Designing a minibinder against a histidine kinase-like protein

The target is a histidine kinase-like protein from Actinomycetes, possibly a single domain of it.

Target sequence: MPVVRFGFSPAPVHVRTARLVASSVAQQAPLPGELLSEVRQATGEACSRAVVRHRRFGISDLVRMQLTIGAHFVAEVADFAPVTSTQLRDVSPDPADLTTQTADDDTLTEEVALTLLAGLVTDLQVIEAPDGIGSIVRMSWPL

Starting binder sequence: SMFIAVFAEVEPGEGEDPGPYRRNLEVIVRGRPALVRSLIAALRQRAEEATDPQLRRLVRALAEALARKFEEALRRQ

Folding the sequences together gives this model.
Amino acid sequence: MPVVRFGFSPAPVHVRTARLVASSVAQQAPLPGELLSEVRQATGEACSRAVVRHRRFGISDLVRMQLTIGAHFVAEVADFAPVTSTQLRDVSPDPADLTTQTADDDTLTEEVALTLLAGLVTDLQVIEAPDGIGSIVRMSWPL
Amino acid sequence: SMFIAVFAEVEPGEGEDPGPYRRNLEVIVRGRPALVRSLIAALRQRAEEATDPQLRRLVRALAEALARKFEEALRRQ
Repeated sequence: MPVVRFGFSPAPVHVRTARLVASSVAQQAPLPGELLSEVRQATGEACSRAVVRHRRFGISDLVRMQLTIGAHFVAEVADFAPVTSTQLRDVSPDPADLTTQTADDDTLTEEVALTLLAGLVTDLQVIEAPDGIGSIVRMSWPL
Repeated sequence: SMFIAVFAEVEPGEGEDPGPYRRNLEVIVRGRPALVRSLIAALRQRAEEATDPQLRRLVRALAEALARKFEEALRRQ
């Protein structure tokens, strides 16, 4: 089963590289052309969120993306930031929910990113590490 | 199945902290040689299509590093 792992320092330029890697691997699976733009956008949002989280918490560890070609094309983006309890409680932007979180700009940006991902990718999971350090955004497309 | 790994130190961009960036980028690929070859070709093409010079340079460097590891792996077979 083909696997590509891509690790990068938390810088915005690497998000654009990760998008290119993800869509290039998806093309080899192959995913149809109309789904390639969905892969590019979804991995970009997931990687951008991970970069923001690493920078917010001063984490120098690499953001890690794993791409797997099997019965599904699976993209997983791992960050090593502390887990917050609100990450996918409600993916719809509800003004009442947003106002009760009293978040700064970075926290609001993270919530918007998850909301966008939920609208782009039907098969989306956020998997939080049991020890409270790290989370994985898992996205999959049927082949 | 072929297994290749690339660990690249990418020079910091203008104004970036040079601290831990010496291991900024890593790629591990497992798959059949035909898939690895096609991925390298796709990355080369995407590099030349990029209009941002920094992005083009990074993707080109990644593609060439993978190509070097791919050729090394073929010589052992």

All structures and binding effects described here are computed, not measured.

The first trial makes the binder replacements Ile28→Val/Leu43→Arg/Leu55→Met. Ile28, in the second strand, hydrogen-bonds backbone to backbone with target Arg5. Leu43, in the first helix, rests on target Val21, and Leu55, in the second, on target Arg16, Thr17 and Leu20. This variant should come out far behind the running best, the starting design. It has no reliable pose; a charge against nonpolar Val21 is one possible cause.

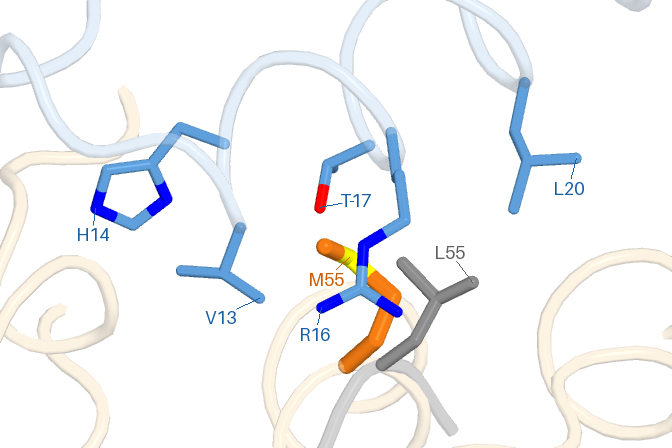
Leu55→Met laid onto the earlier pose near target Arg16, Thr17 and Leu20, with the old side chain gray, the new one orange and target residues blue. The close-ups each come from a single predicted structure, whose polar contacts are dashed; the discussion ignores those that don't recur across predictions.

Next comes Tyr21→Asp/Ala42→Val. Loop residue Tyr21 lies against target Ser9, while Ala42 in the first helix grazes target Ser24 and Gln28. According to the structural model, binding is essentially unaffected, so the starting design stays. Val42 packs against Ser24 and Asp21 has no lasting contact, which may be an even trade.

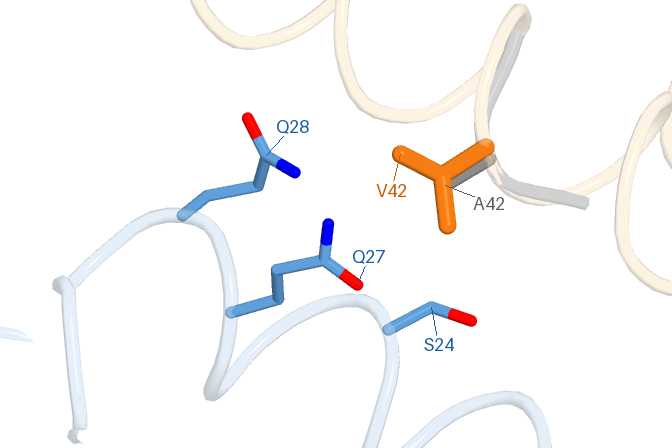
Ala42→Val with target Ser24, Gln27 and Gln28.

Glu26→Asn/Val27→Asp/Arg30→Ile alters the second strand. Glu26 pairs backbones with target Gly7, touches target Leu62 and forms a salt bridge with target Arg64. Val27 contacts target Phe6, and Arg30 pairs backbones with target Val3. The prediction is a large loss in affinity. No dependable complex emerges, perhaps because aspartate favors strands poorly and sets a charge against Phe6.

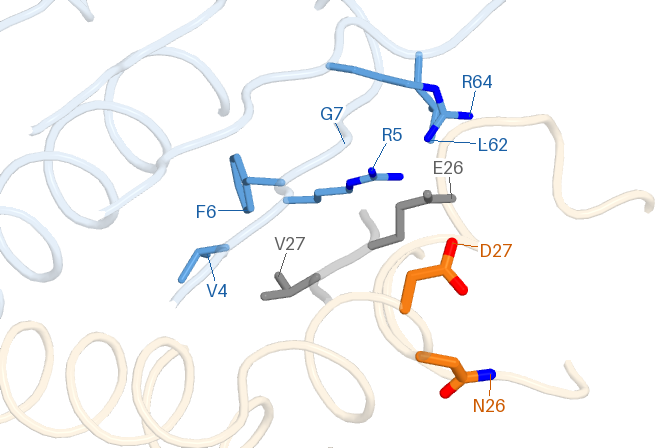
Glu26→Asn/Val27→Asp laid onto the earlier pose near target Phe6, Gly7, Leu62 and Arg64.

Glu26→Asp/Ile28→Trp shortens the partner of target Arg64 and enlarges the residue paired with target Arg5. The variant is predicted to underperform the running best by a wide margin. Its placement is uncertain, so crowding by tryptophan is only a guess at the cause.

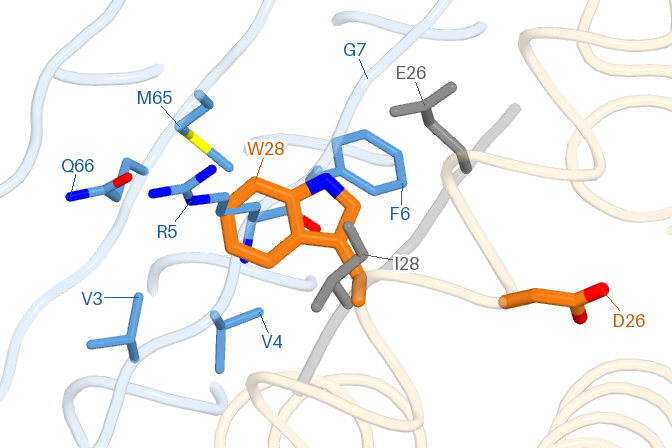
Glu26→Asp/Ile28→Trp laid onto the earlier pose beside target Val3 through Gly7.

In Asn24→Ala/Glu26→Trp/Ala42→Met, loop residue Asn24 starts out touching target Ser9 and bonding to its backbone, Glu26 bridges to target Arg64, and Ala42 skims target Ser24. The computed result is near parity, and the running best stays. Ala24 keeps the backbone bond, Trp26 spreads over target Arg5, Phe6, Gly7 and Arg64, and Met42 reaches target Ser24 and Gln27. The added packing may offset the lost salt bridge.

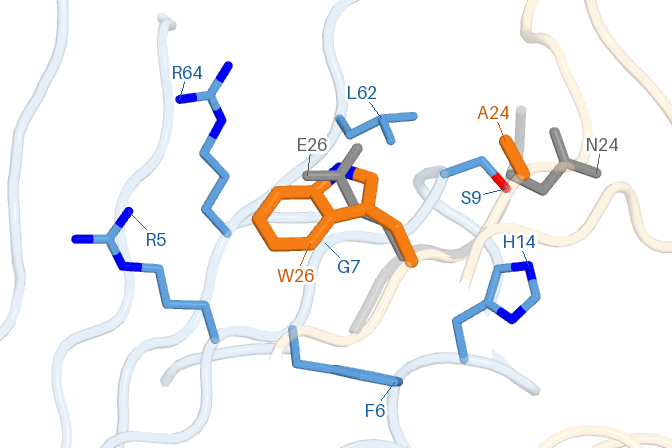
Glu26→Trp/Asn24→Ala with target Arg5, Phe6, Gly7, Ser9 and Arg64.

Val27→Glu/Leu43→Gln/Leu55→His puts polar groups where the binder meets target Phe6, Val21 and Leu20, respectively. It should finish far behind the running best. No convincing pose is found, plausibly because these groups shed water without finding hydrogen-bond partners on the nonpolar surface.

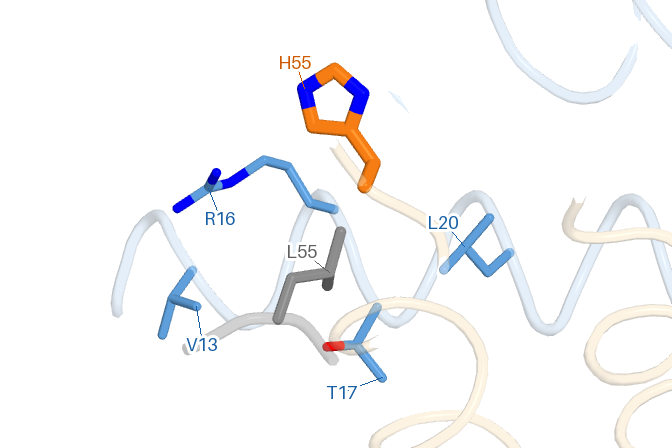
Leu55→His laid onto the earlier pose near target Val13, Arg16, Thr17 and Leu20.

Pro20→His/Leu43→Tyr/Gln54→Met changes a loop proline that brushes target Ser60, the leucine on target Val21, and a second-helix glutamine on target Val13. Modelled binding decreases sharply, and no trustworthy pose remains. All three variants replacing Leu43 have now fared this way, suggesting a snug nonpolar site, although each carries other replacements.

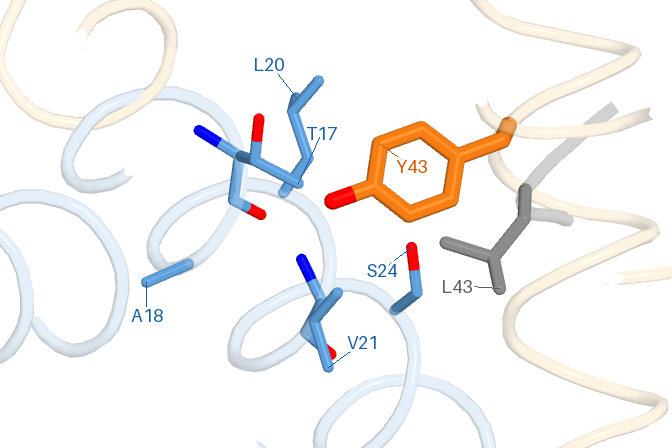
Leu43→Tyr laid onto the earlier pose near target Leu20, Val21 and Ser24.

The next trial is Phe3→Glu/Ile28→Thr. Phe3, in the first strand, has no persistent target contact, and Ile28 pairs with target Arg5. The prediction is a gain in affinity, and both replacements enter the running best. Thr28 keeps the backbone bond, and Glu3 makes no steady contact. Elsewhere, binder Tyr21 gains packing with target Arg55, and binder Arg22 a backbone hydrogen bond to target Ser9. Threonine suits strands, but the local contacts do not explain the gain or single out either replacement.

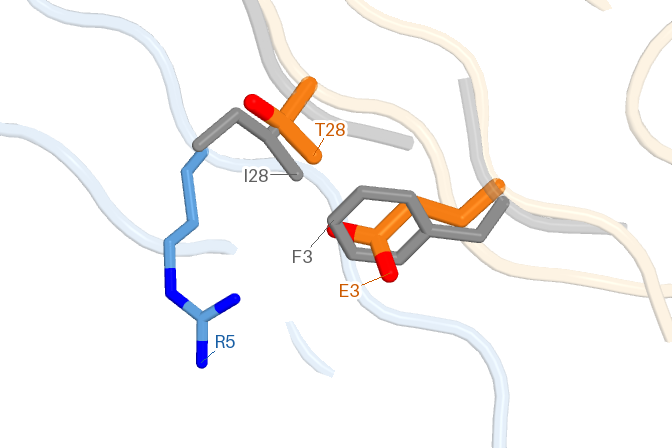
Ile28→Thr/Phe3→Glu, with target Arg5 drawn.

Arg46→Tyr/Asp52→Asn/Leu55→Phe follows. Arg46, in the first helix, touches target Leu20, hydrogen-bonds to target Gln27 and sits near the like charge of target Arg40. Loop residue Asp52 forms a salt bridge with target Arg16, and Leu55 covers target Arg16, Thr17 and Leu20. The variant is predicted roughly to match the running best and is not kept. Tyr46 takes over Leu55's contacts, Phe55 moves to target Val13 and His14, and Asn52 loses the bridge. Aromatic packing may compensate for the lost polar bonds.

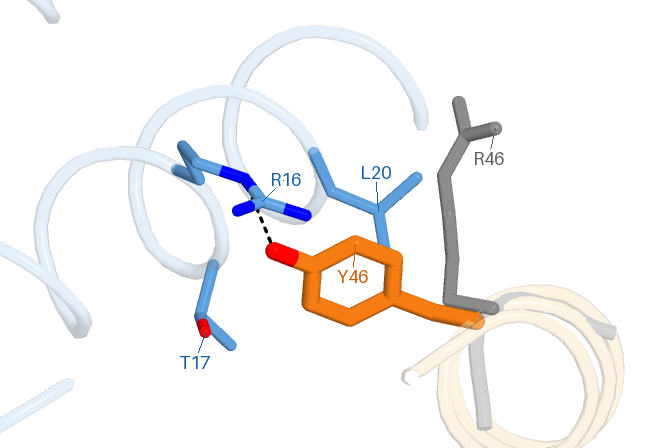
Arg46→Tyr with target Arg16, Thr17 and Leu20, the old binder laid onto the new pose.

Asn24→Met/Leu58→Val changes the residue bonded to target Ser9 and a second-helix leucine that lightly touches target Val13, His14 and Thr17. The computed result is about even, so neither is retained. Met24 preserves the bonds to Ser9, probably because they use its backbone, and Val58 just reaches Thr17.

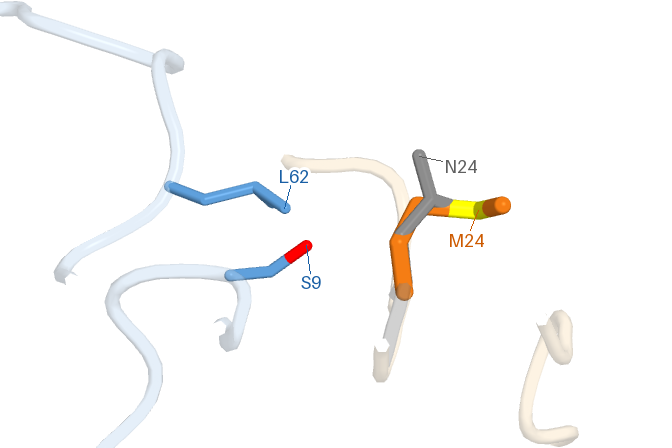
Asn24→Met with target Ser9 and Leu62.

Glu26→Asp/Ser38→Asn/Leu39→Met involves the bridge to target Arg64 and two first-helix residues: Ser38 at the edge of target Gln28, and Leu39 against target Ser24 and Val25. It should come out level with the running best, which stays. Asp26 keeps the bridge and strand pairing, while Asn38 and Met39 reproduce their predecessors' contacts. Aspartate is tolerated here, which points suspicion at Trp28 in the earlier pairing.

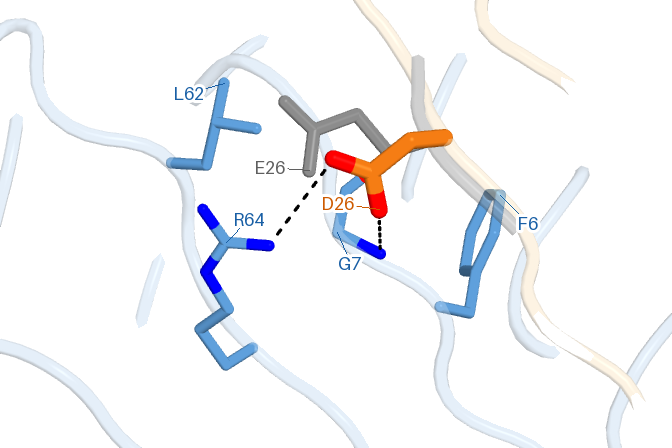
Glu26→Asp with target Phe6, Gly7, Leu62 and Arg64.

Asn24→Gln/Asp52→Leu replaces the loop partners of target Ser9 and Arg16. According to the model, binding falls steeply, with no reliable pose. Leucine cannot form the salt bridge, but asparagine lost it without a net penalty, so that alone is an incomplete explanation. The binder's loop may prefer a polar residue at 52.

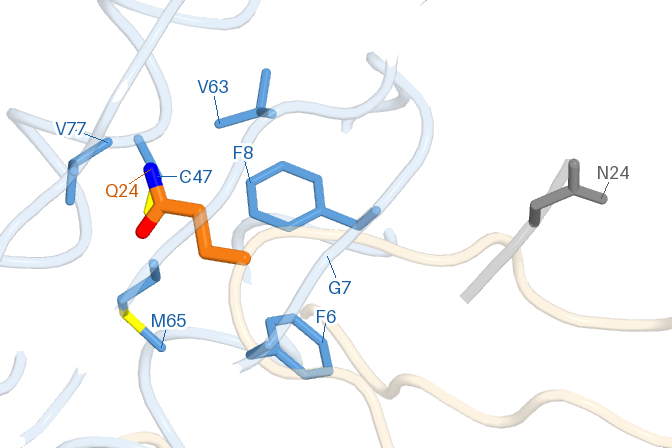
Asn24→Gln laid onto the earlier pose, with target Phe6, Gly7 and Phe8 among the residues drawn.

Thr28→Arg/Leu58→Ala changes the strand partner of target Arg5 and the leucine near target Val13, His14 and Thr17. The prediction is a loss in affinity. Arg28 retains the backbone bond, and Ala58 only grazes Thr17. A positive charge near Arg5 may be unfavorable, or alanine may leave too little packing.

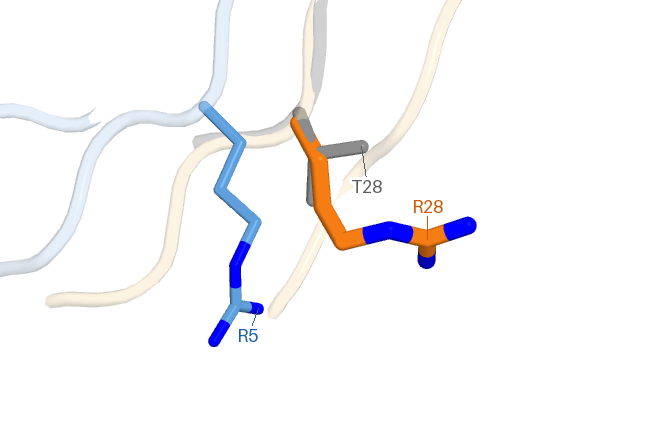
Thr28→Arg with target Arg5.

In Arg23→Asp/Glu26→Leu/Leu55→Ile, loop residue Arg23 starts out brushing target Ser9, Ala11, Val13 and His14, Glu26 bridges to target Arg64, and Leu55 spans target Arg16, Thr17 and Leu20. The variant is predicted to underperform the running best. Asp23 skims only Ser9 and His14, Leu26 keeps just its backbone bond, and Ile55 packs only on Arg16. Unlike tryptophan, Leu26 adds no packing in exchange for the bridge, which may contribute.

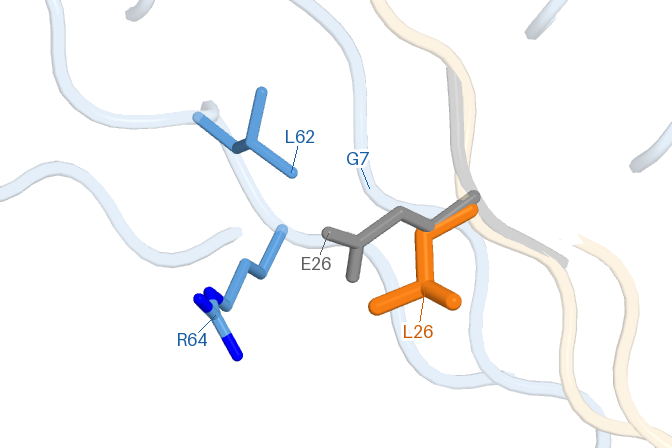
Glu26→Leu with target Gly7, Leu62 and Arg64.

Asp52→Glu/Leu58→Trp lengthens the partner of target Arg16 and enlarges the residue near target Val13 and His14. The computed result is a loss relative to the running best. Glu52 keeps the bridge and Trp58 packs on both neighbors, but binder Val10 leaves target His14 and binder Arg46 loses its bond to target Gln27. The larger side chains may push the surrounding interface out of place.

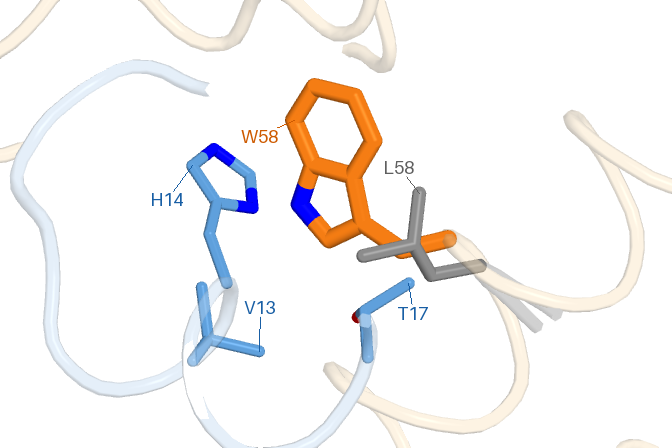
Leu58→Trp with target Val13, His14 and Thr17.

Asn24→Pro/Arg30→Phe/Leu55→Ala changes the residues bonded to target Ser9 and Val3, and the leucine over target Arg16, Thr17 and Leu20. It should come out ahead of the running best, and all three replacements are kept. Pro24 gives up Ser9 and grazes target Gly7, Phe30 maintains the strand pairing, and Ala55 touches only Arg16. Binder Pro20 now packs against target Ala11 and Val13 and hydrogen-bonds to target His14, while binder Val10 and Tyr21 lose contacts. Proline may reshape the loop and alanine make room, but their contributions cannot be separated.

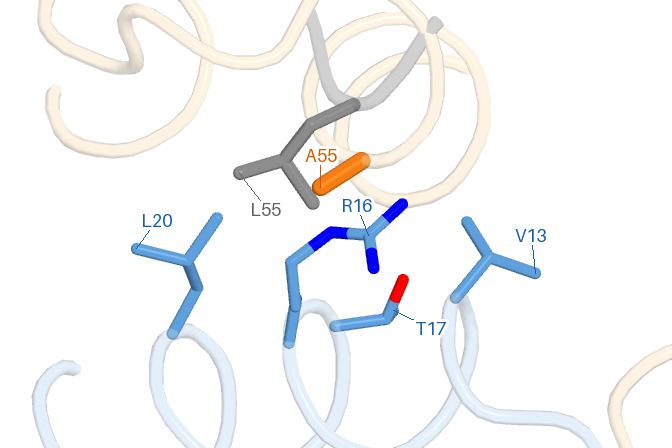
Leu55→Ala with target Val13, Arg16, Thr17 and Leu20.

The overall best carries Phe3→Glu/Asn24→Pro/Ile28→Thr/Arg30→Phe/Leu55→Ala. It is predicted to bind far better than the starting design, with a confidently modelled interface.

Final binder sequence: SMEIAVFAEVEPGEGEDPGPYRRPLEVTVFGRPALVRSLIAALRQRAEEATDPQARRLVRALAEALARKFEEALRRQ

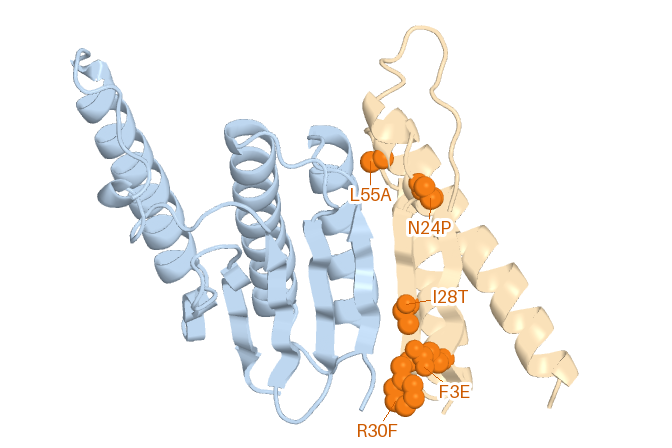
The final complex, with the target pale blue, the binder pale orange and side chains that differ from the start as orange spheres.

For this target, the predictions favor a binder strand that pairs with target Val3, Arg5 and Gly7 through positions 30, 28 and 26. Between them, nonpolar Leu25, Val27 and Val29 cover target Phe8, Phe6 and Val4. Position 26 suits an acid facing target Arg64, although tryptophan is tolerated, and position 28 suits threonine. The preceding loop does best with Pro24 present and Pro20 settled against target Ala11 and Val13.

On the binder's helices, the predictions favor leucine at 43 against target Val21, leucine or methionine at 39 against target Ser24 and Val25, and a medium nonpolar residue at 58. Alanine suffices at 55, with binder Val59 covering target Thr17 and Leu20 and binder Asp52 bridging to target Arg16.

They argue against acids at 27, polar or bulky residues at 43, tryptophan or arginine at 28, leucine at 52, and tryptophan or alanine at 58. Each of these appears only alongside other replacements, so the warnings remain inferences.